The target is the addiction module toxin RelE from the Patescibacteria group.

Target sequence: MYKVSFYTFSGNVSPIEEYLNSIEESVRAKILTKIHYIKVFGLARDVPDLKKITNTPLWEVRILGKDNIRIFCISLPYKEVKVLHIFAKKKQKTPIKEIKLALSRYQEILARST

Starting minibinder: SLEERERALRRAFRRLERMFEEGASAAELERAMAEIRRRYGDVPSFPEQSEFMEFVLKQARMLDALRR

The predicted pose of the binder on its target:
Amino acid sequence: MYKVSFYTFSGNVSPIEEYLNSIEESVRAKILTKIHYIKVFGLARDVPDLKKITNTPLWEVRILGKDNIRIFCISLPYKEVKVLHIFAKKKQKTPIKEIKLALSRYQEILARST
Amino acid sequence: SLEERERALRRAFRRLERMFEEGASAAELERAMAEIRRRYGDVPSFPEQSEFMEFVLKQARMLDALRR
């Protein structure tokens, strides 16, 4: 099985956990279901709800329909996946701000592992 | 063939996950899961895929309890 962890500020506080605690129970259940999928199967390109974001290390996990949720995560060594950002996507626009936020968090993680 | 049955199993579980995302009750999901187990329970990947679906059922049961 894969280990799935959440991004943390300063080592203790996770904006991922705060987001999950702030949303409706049914939406949270769908997100937790996708996280559990990753724990069991990991990340792979041949799964319709999982996409690699071109020219980045990011993976996007999608929950479609009216909730329209995106989960940005990265693959780390030793069967670890780290969730960097979760948000509700508005309309069909490319979520440039959300991508930049996830990439910034990725860079923080890389700096800490030196 | 075994390959065809593996693909059919994968499609059946994806349909069941979609039912969950669309708001199906735990009872509806349990019925669908029981049919999948009856048809595909001997497929080699069934134990691994069923573990994921048992988590989905757990979530559905929790949501049903919250709704009344």

All structures and binding outcomes here are predictions, with no laboratory measurement behind them.

Q: Does changing the binder's arginine 10 to valine do anything to predicted binding?

A: Not really; it is about neutral. Neither side chain makes steady contact with the target from this spot in helix 1. The starting design remains the running best.

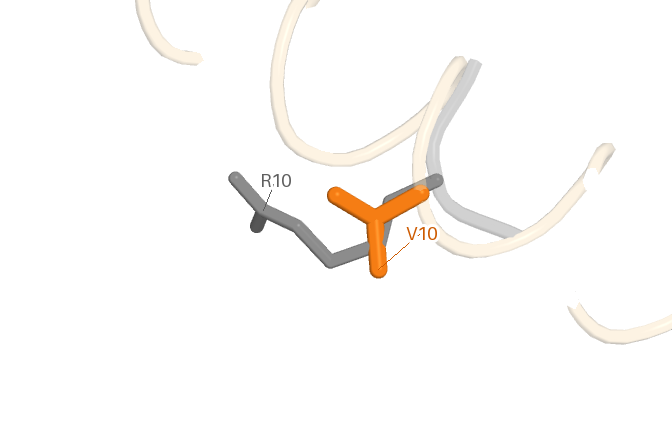
Arginine 10 to valine, with the old side chain gray and the new one orange; target residues, blue in other close-ups, are too distant to appear. Here and below, any dashes link polar atoms that lie close in one sampled model; the text goes by what most predictions agree on, which may be fewer bonds.

Q: Say whether glutamate 21 to aspartate, with phenylalanine 55 to lysine, raises predicted binding.

A: It doesn't; it lowers it greatly. In the running best, Glu21 in helix 1 forms a salt bridge with target Lys34 and a backbone hydrogen bond with Lys30, while Phe55 in helix 3 lies against target Leu32, Thr33 and His36. The mutant cannot be placed reliably, perhaps because of the shorter acid, the charge replacing a ring, or both.

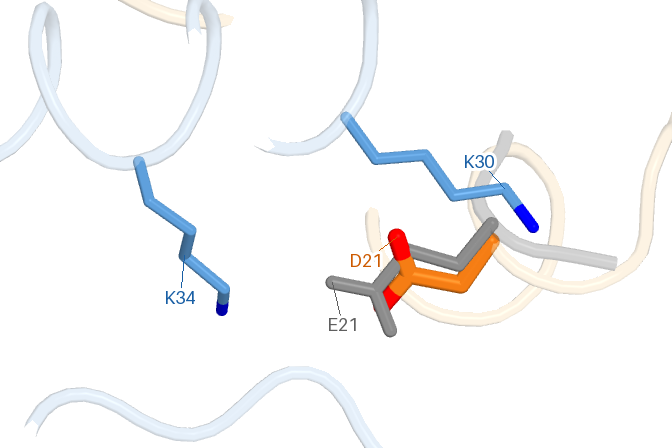
Glutamate 21 to aspartate, overlaid on the earlier pose beside target Lys30 and Lys34.

Q: Choose one label for leucine 63 to phenylalanine: beneficial, detrimental, or neutral.

A: Neutral, as modelled. Either side chain reaches from helix 3 to target Glu25, Ser26 and Ala29. Elsewhere, contacts form with target Val40, Phe41 and Ile63 while binder Gln59 and Leu66 lose theirs, possibly an even trade. Leu63 stays.

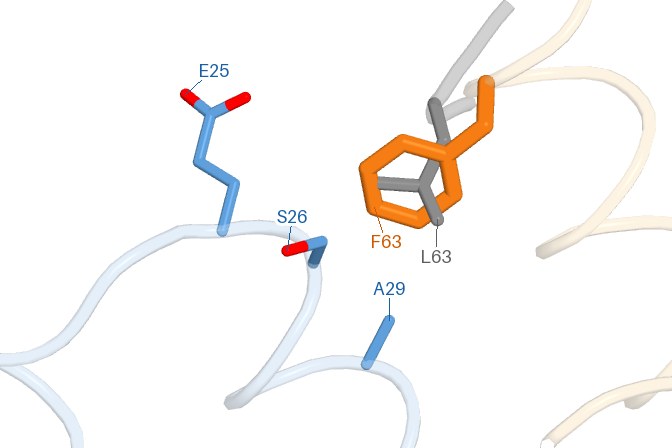
Leucine 63 to phenylalanine, with target Glu25, Ser26 and Ala29.

Q: Does glutamate 51 to arginine, with valine 56 to isoleucine, disrupt association with the target?

A: Yes, predicted association is badly disrupted. In helix 3, residue 51 only grazes target Met1 and His36 either way, and Ile56 meets target Thr33 more fully than valine does. Binder Arg14 loses its salt bridge to target Asp49, but these shifts hardly explain so large a drop.

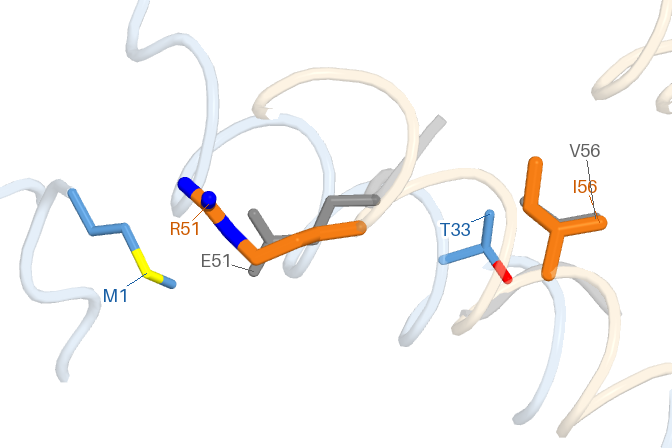
Glutamate 51 to arginine and valine 56 to isoleucine, with target Met1 and Thr33.

Q: Does phenylalanine 52 to leucine affect binding at all?

A: Yes, it weakens predicted binding. Phe52 in helix 3 spans target Thr33, His36, Tyr37 and Phe41, whereas leucine reaches only His36 and Tyr37. This largely aromatic patch seems to need the breadth of a ring.

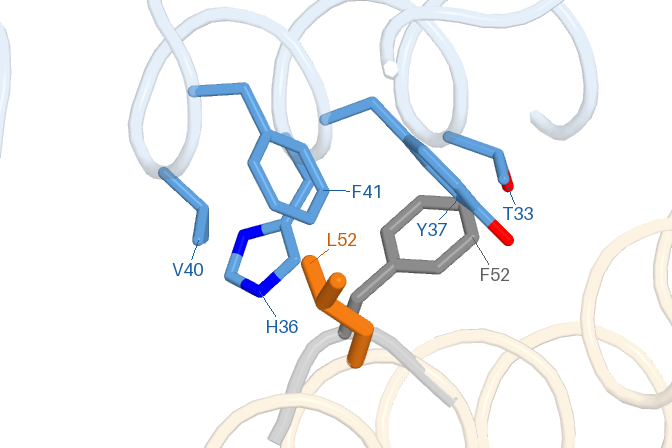
Phenylalanine 52 to leucine, with target Thr33, His36, Tyr37 and Phe41.

Q: Say whether phenylalanine 55 to leucine raises binding.

A: It doesn't; computed binding is about flat. Leucine keeps target His36 but gives up Leu32 and Thr33. Binder Arg14 also loses its salt bridge, and Phe52 its contact with target Phe41. New helix 1 contacts with target Tyr37, Phe41 and Ile63 may compensate. Phe55 stays.

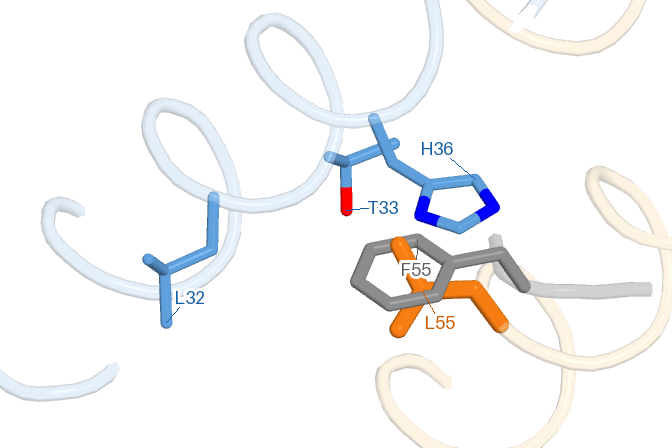
Phenylalanine 55 to leucine, with target Leu32, Thr33 and His36.

Q: Is glutamine 59 to valine, with leucine 66 to glutamate, beneficial, detrimental, or neutral?

A: Strongly detrimental, by prediction. In helix 3 of the running best, Gln59 touches target Ala29 and Leu66 touches target Glu25. The mutant has no dependable bound model. Repulsion between the new glutamate and Glu25 is plausible, but the two changes cannot be separated.

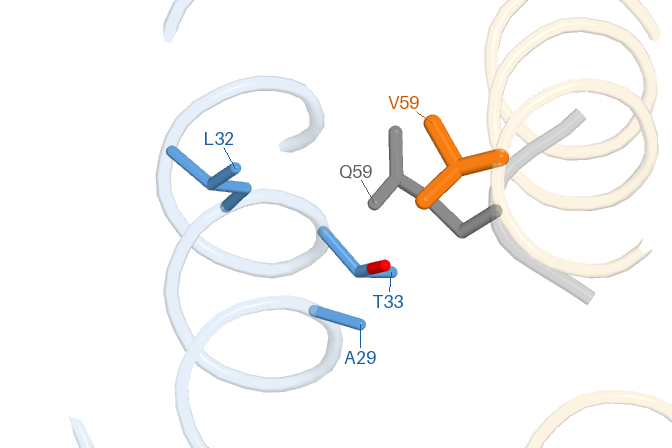
Glutamine 59 to valine, overlaid on the earlier pose beside target Ala29, Leu32 and Thr33.

Q: Does glutamate 17 to glycine, with glutamine 59 to phenylalanine, disrupt association?

A: Yes, modelled association suffers severely, and the mutant's placement is uncertain. Glycine removes the side chain that pairs with target Lys34 and may loosen helix 1, while phenylalanine could crowd target Ala29, where Gln59 rests.

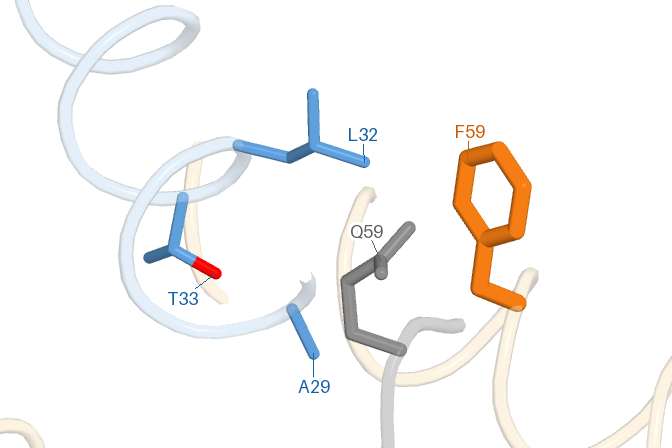
Glutamine 59 to phenylalanine, overlaid on the earlier pose beside target Ala29, Leu32 and Thr33.

Q: Does glutamate 48 to arginine, with phenylalanine 55 to valine, do anything to binding?

A: Yes, it sharply weakens predicted binding, leaving no convincing complex. Arginine reverses a helix 3 charge that lies against target Phe41. Valine is shorter and less suited to helices than the tolerated leucine, and may fall short of target His36. Either could be responsible.

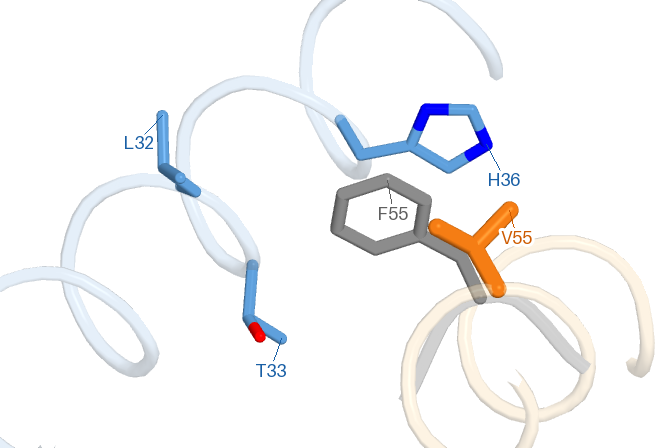
Phenylalanine 55 to valine, overlaid on the earlier pose beside target Leu32, Thr33 and His36.

Q: Say whether arginine 14 to methionine raises binding.

A: It does, in the prediction. Arg14 in helix 1 touches target Pro48 and pairs with Asp49, whereas methionine settles against Tyr37, Val47 and Asp49. Binder Arg10 now engages target Tyr37 and Asp46, and binder Phe13 meets target Phe41, though Gln59 leaves target Ala29. Broader helix 1 contact probably outweighs the lost salt bridge. This mutant becomes the running best.

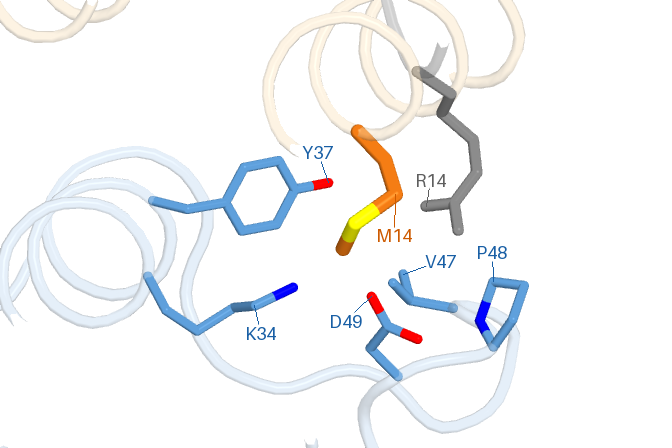
Arginine 14 to methionine, with target Tyr37, Val47, Pro48 and Asp49.

Q: Choose a label for phenylalanine 20 to isoleucine with phenylalanine 52 to isoleucine: beneficial, detrimental, or neutral.

A: Detrimental, with a large predicted loss and no trustworthy placement. In the running best, Phe20 in helix 1 covers target Ala29, Lys30 and Thr33, and Phe52 covers the aromatic patch. Isoleucine probably cannot match the coverage of one or both rings.

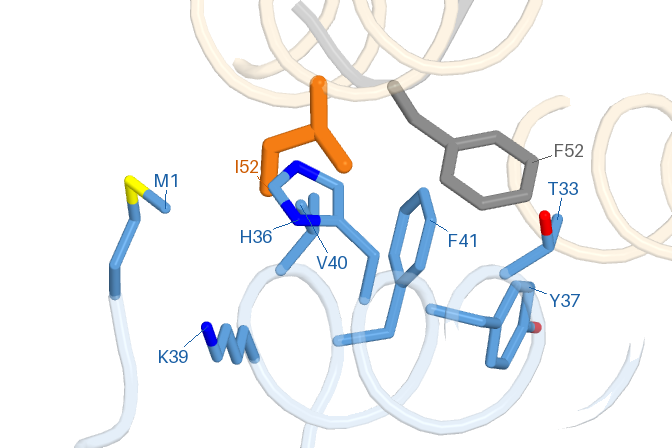
Phenylalanine 52 to isoleucine, overlaid on the earlier pose beside target Thr33, His36, Tyr37 and Phe41.

Q: Does arginine 10 to valine, with arginine 18 to histidine, disrupt association?

A: No, predicted association is promoted. Val10 keeps target Phe41 but drops arginine's contacts with Tyr37, Asp46 and Val47. Further along helix 1, His18 replaces a salt bridge to target Asp49 with a hydrogen bond and close packing. Valine's earlier neutral result hints that histidine helps, but it comes from a different background. Both changes join the running best.

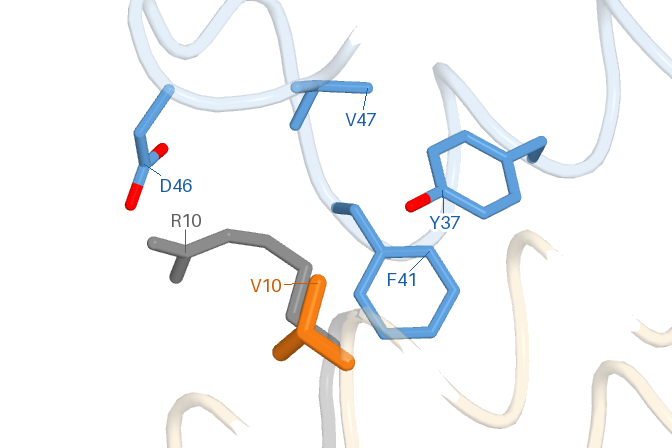
Arginine 10 to valine, with target Tyr37, Phe41, Asp46 and Val47.

Q: Does methionine 14 to phenylalanine, with phenylalanine 55 to isoleucine, affect binding at all?

A: Yes, expected binding is far weaker, and the mutant's contacts are uncertain. A rigid ring may not fit where flexible Met14 meets target Tyr37, Val47 and Pro48, or isoleucine may sit poorly against Leu32, Thr33 and His36.

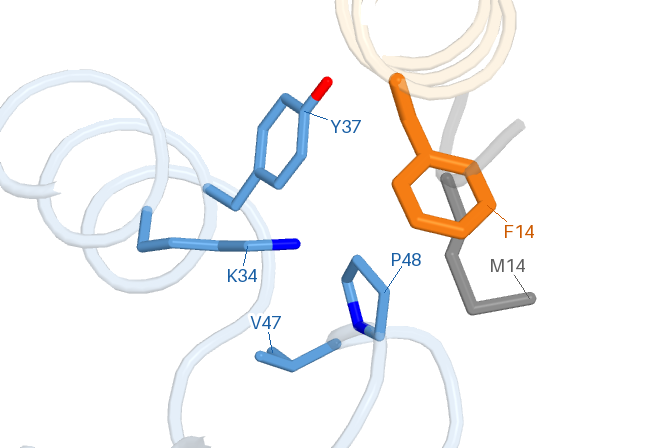
Methionine 14 to phenylalanine, with target Lys34, Tyr37, Val47 and Pro48.

Q: Say whether glutamate 51 to tyrosine, with phenylalanine 55 to isoleucine, raises binding.

A: It doesn't; computed binding falls steeply, with no settled arrangement. In the running best, Glu51 hydrogen-bonds to target His36 and Phe55 leans on the same residue, so replacing both may leave it poorly held.

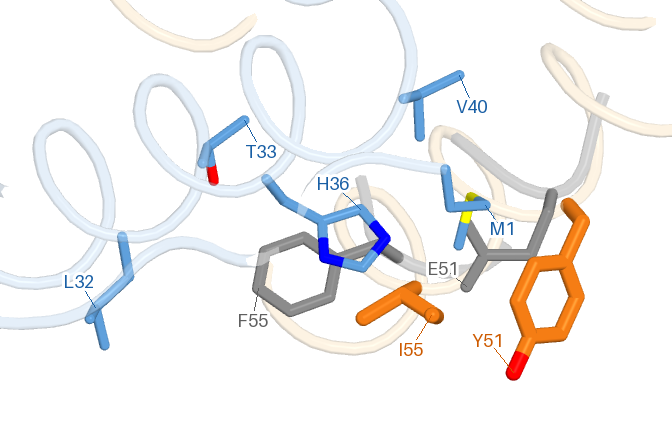
Glutamate 51 to tyrosine and phenylalanine 55 to isoleucine, overlaid on the earlier pose beside target Leu32, Thr33 and His36.

Q: Is phenylalanine 20 to tyrosine, with glutamine 49 to methionine, beneficial, detrimental, or neutral?

A: Highly detrimental in the model, which cannot dock the mutant with confidence. Tyrosine adds a hydroxyl that may be hard to accommodate near target Ala29, Lys30 and Thr33. Methionine looks compatible with target Val40 and Phe41, which Gln49 touches from helix 3, but neither change is tested alone.

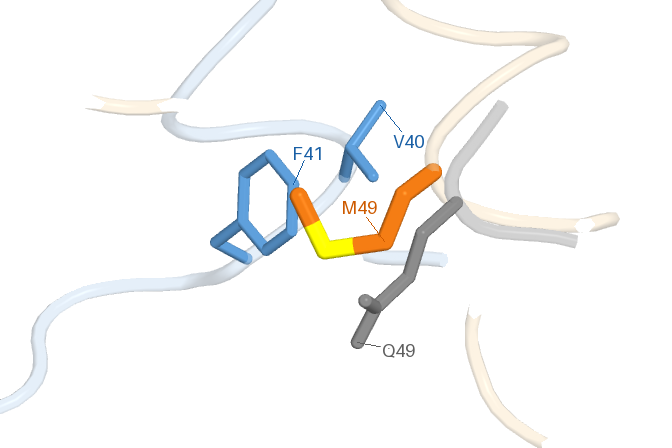
Glutamine 49 to methionine, overlaid on the earlier pose beside target Val40 and Phe41.

Q: Do methionine 14 to arginine, glutamate 17 to leucine and methionine 53 to glycine together disrupt association?

A: No, they promote predicted association. Leu17 trades a salt bridge with target Lys34 for packing across Thr33, Lys34 and Tyr37, and removes a negative charge near Asp49. Arg14 keeps target Tyr37 and Val47 but not Pro48, and residue 53 in helix 3 has no lasting contact either way. Binder His18 and Glu21 gain target Leu64, while packing is lost between His18 and target Asp49 and between Gln49 and target Val40. Leucine is a plausible contributor, though not isolated. All three changes are kept.

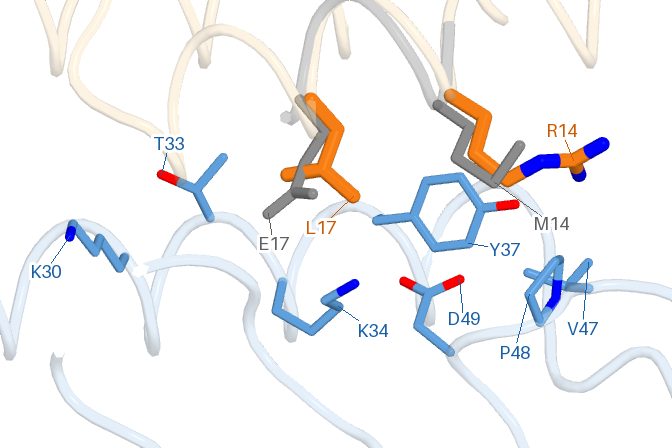
Glutamate 17 to leucine and methionine 14 to arginine, with target Thr33, Lys34, Tyr37, Val47 and Asp49.

This last mutant is the best overall, predicted to bind far better than the start, with a confidently modelled interface. It differs from the start by Val10, Leu17, His18 and Gly53.

Final sequence: SLEERERALVRAFRRLLHMFEEGASAAELERAMAEIRRRYGDVPSFPEQSEFGEFVLKQARMLDALRR

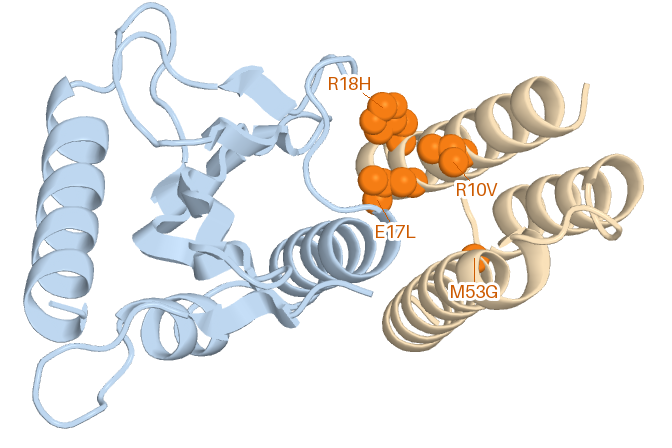
The final complex, with the target pale blue, the binder pale orange and side chains that differ from the start as orange spheres.

The predictions favor a binder that lays nonpolar side chains along the target helix from Glu25 to Phe41. Binder Phe20, Phe52 and Phe55 cover its middle, with the clearest case for a ring at 52; leucine is tolerated at 55. Binder Val10, Phe13 and Gln49 gather around target Phe41, while Leu63 and Leu66 cover the other end, where 63 also accepts phenylalanine.

In binder helix 1, the favored combination has leucine at 17 and a long, flexible side chain at 14 reaching target Tyr37 and Val47. Polar contacts sit alongside: His18 with target Asp49, and Glu21 with target Lys34 and the Leu64 backbone.

The predictions argue against shrinking binder Phe52. Less certainly, because these changes come only in pairs, they disfavor lysine, valine or isoleucine at 55, replacing Phe20, Glu51 or Gln59, shortening Glu21, glycine at 17, and an acid facing target Glu25.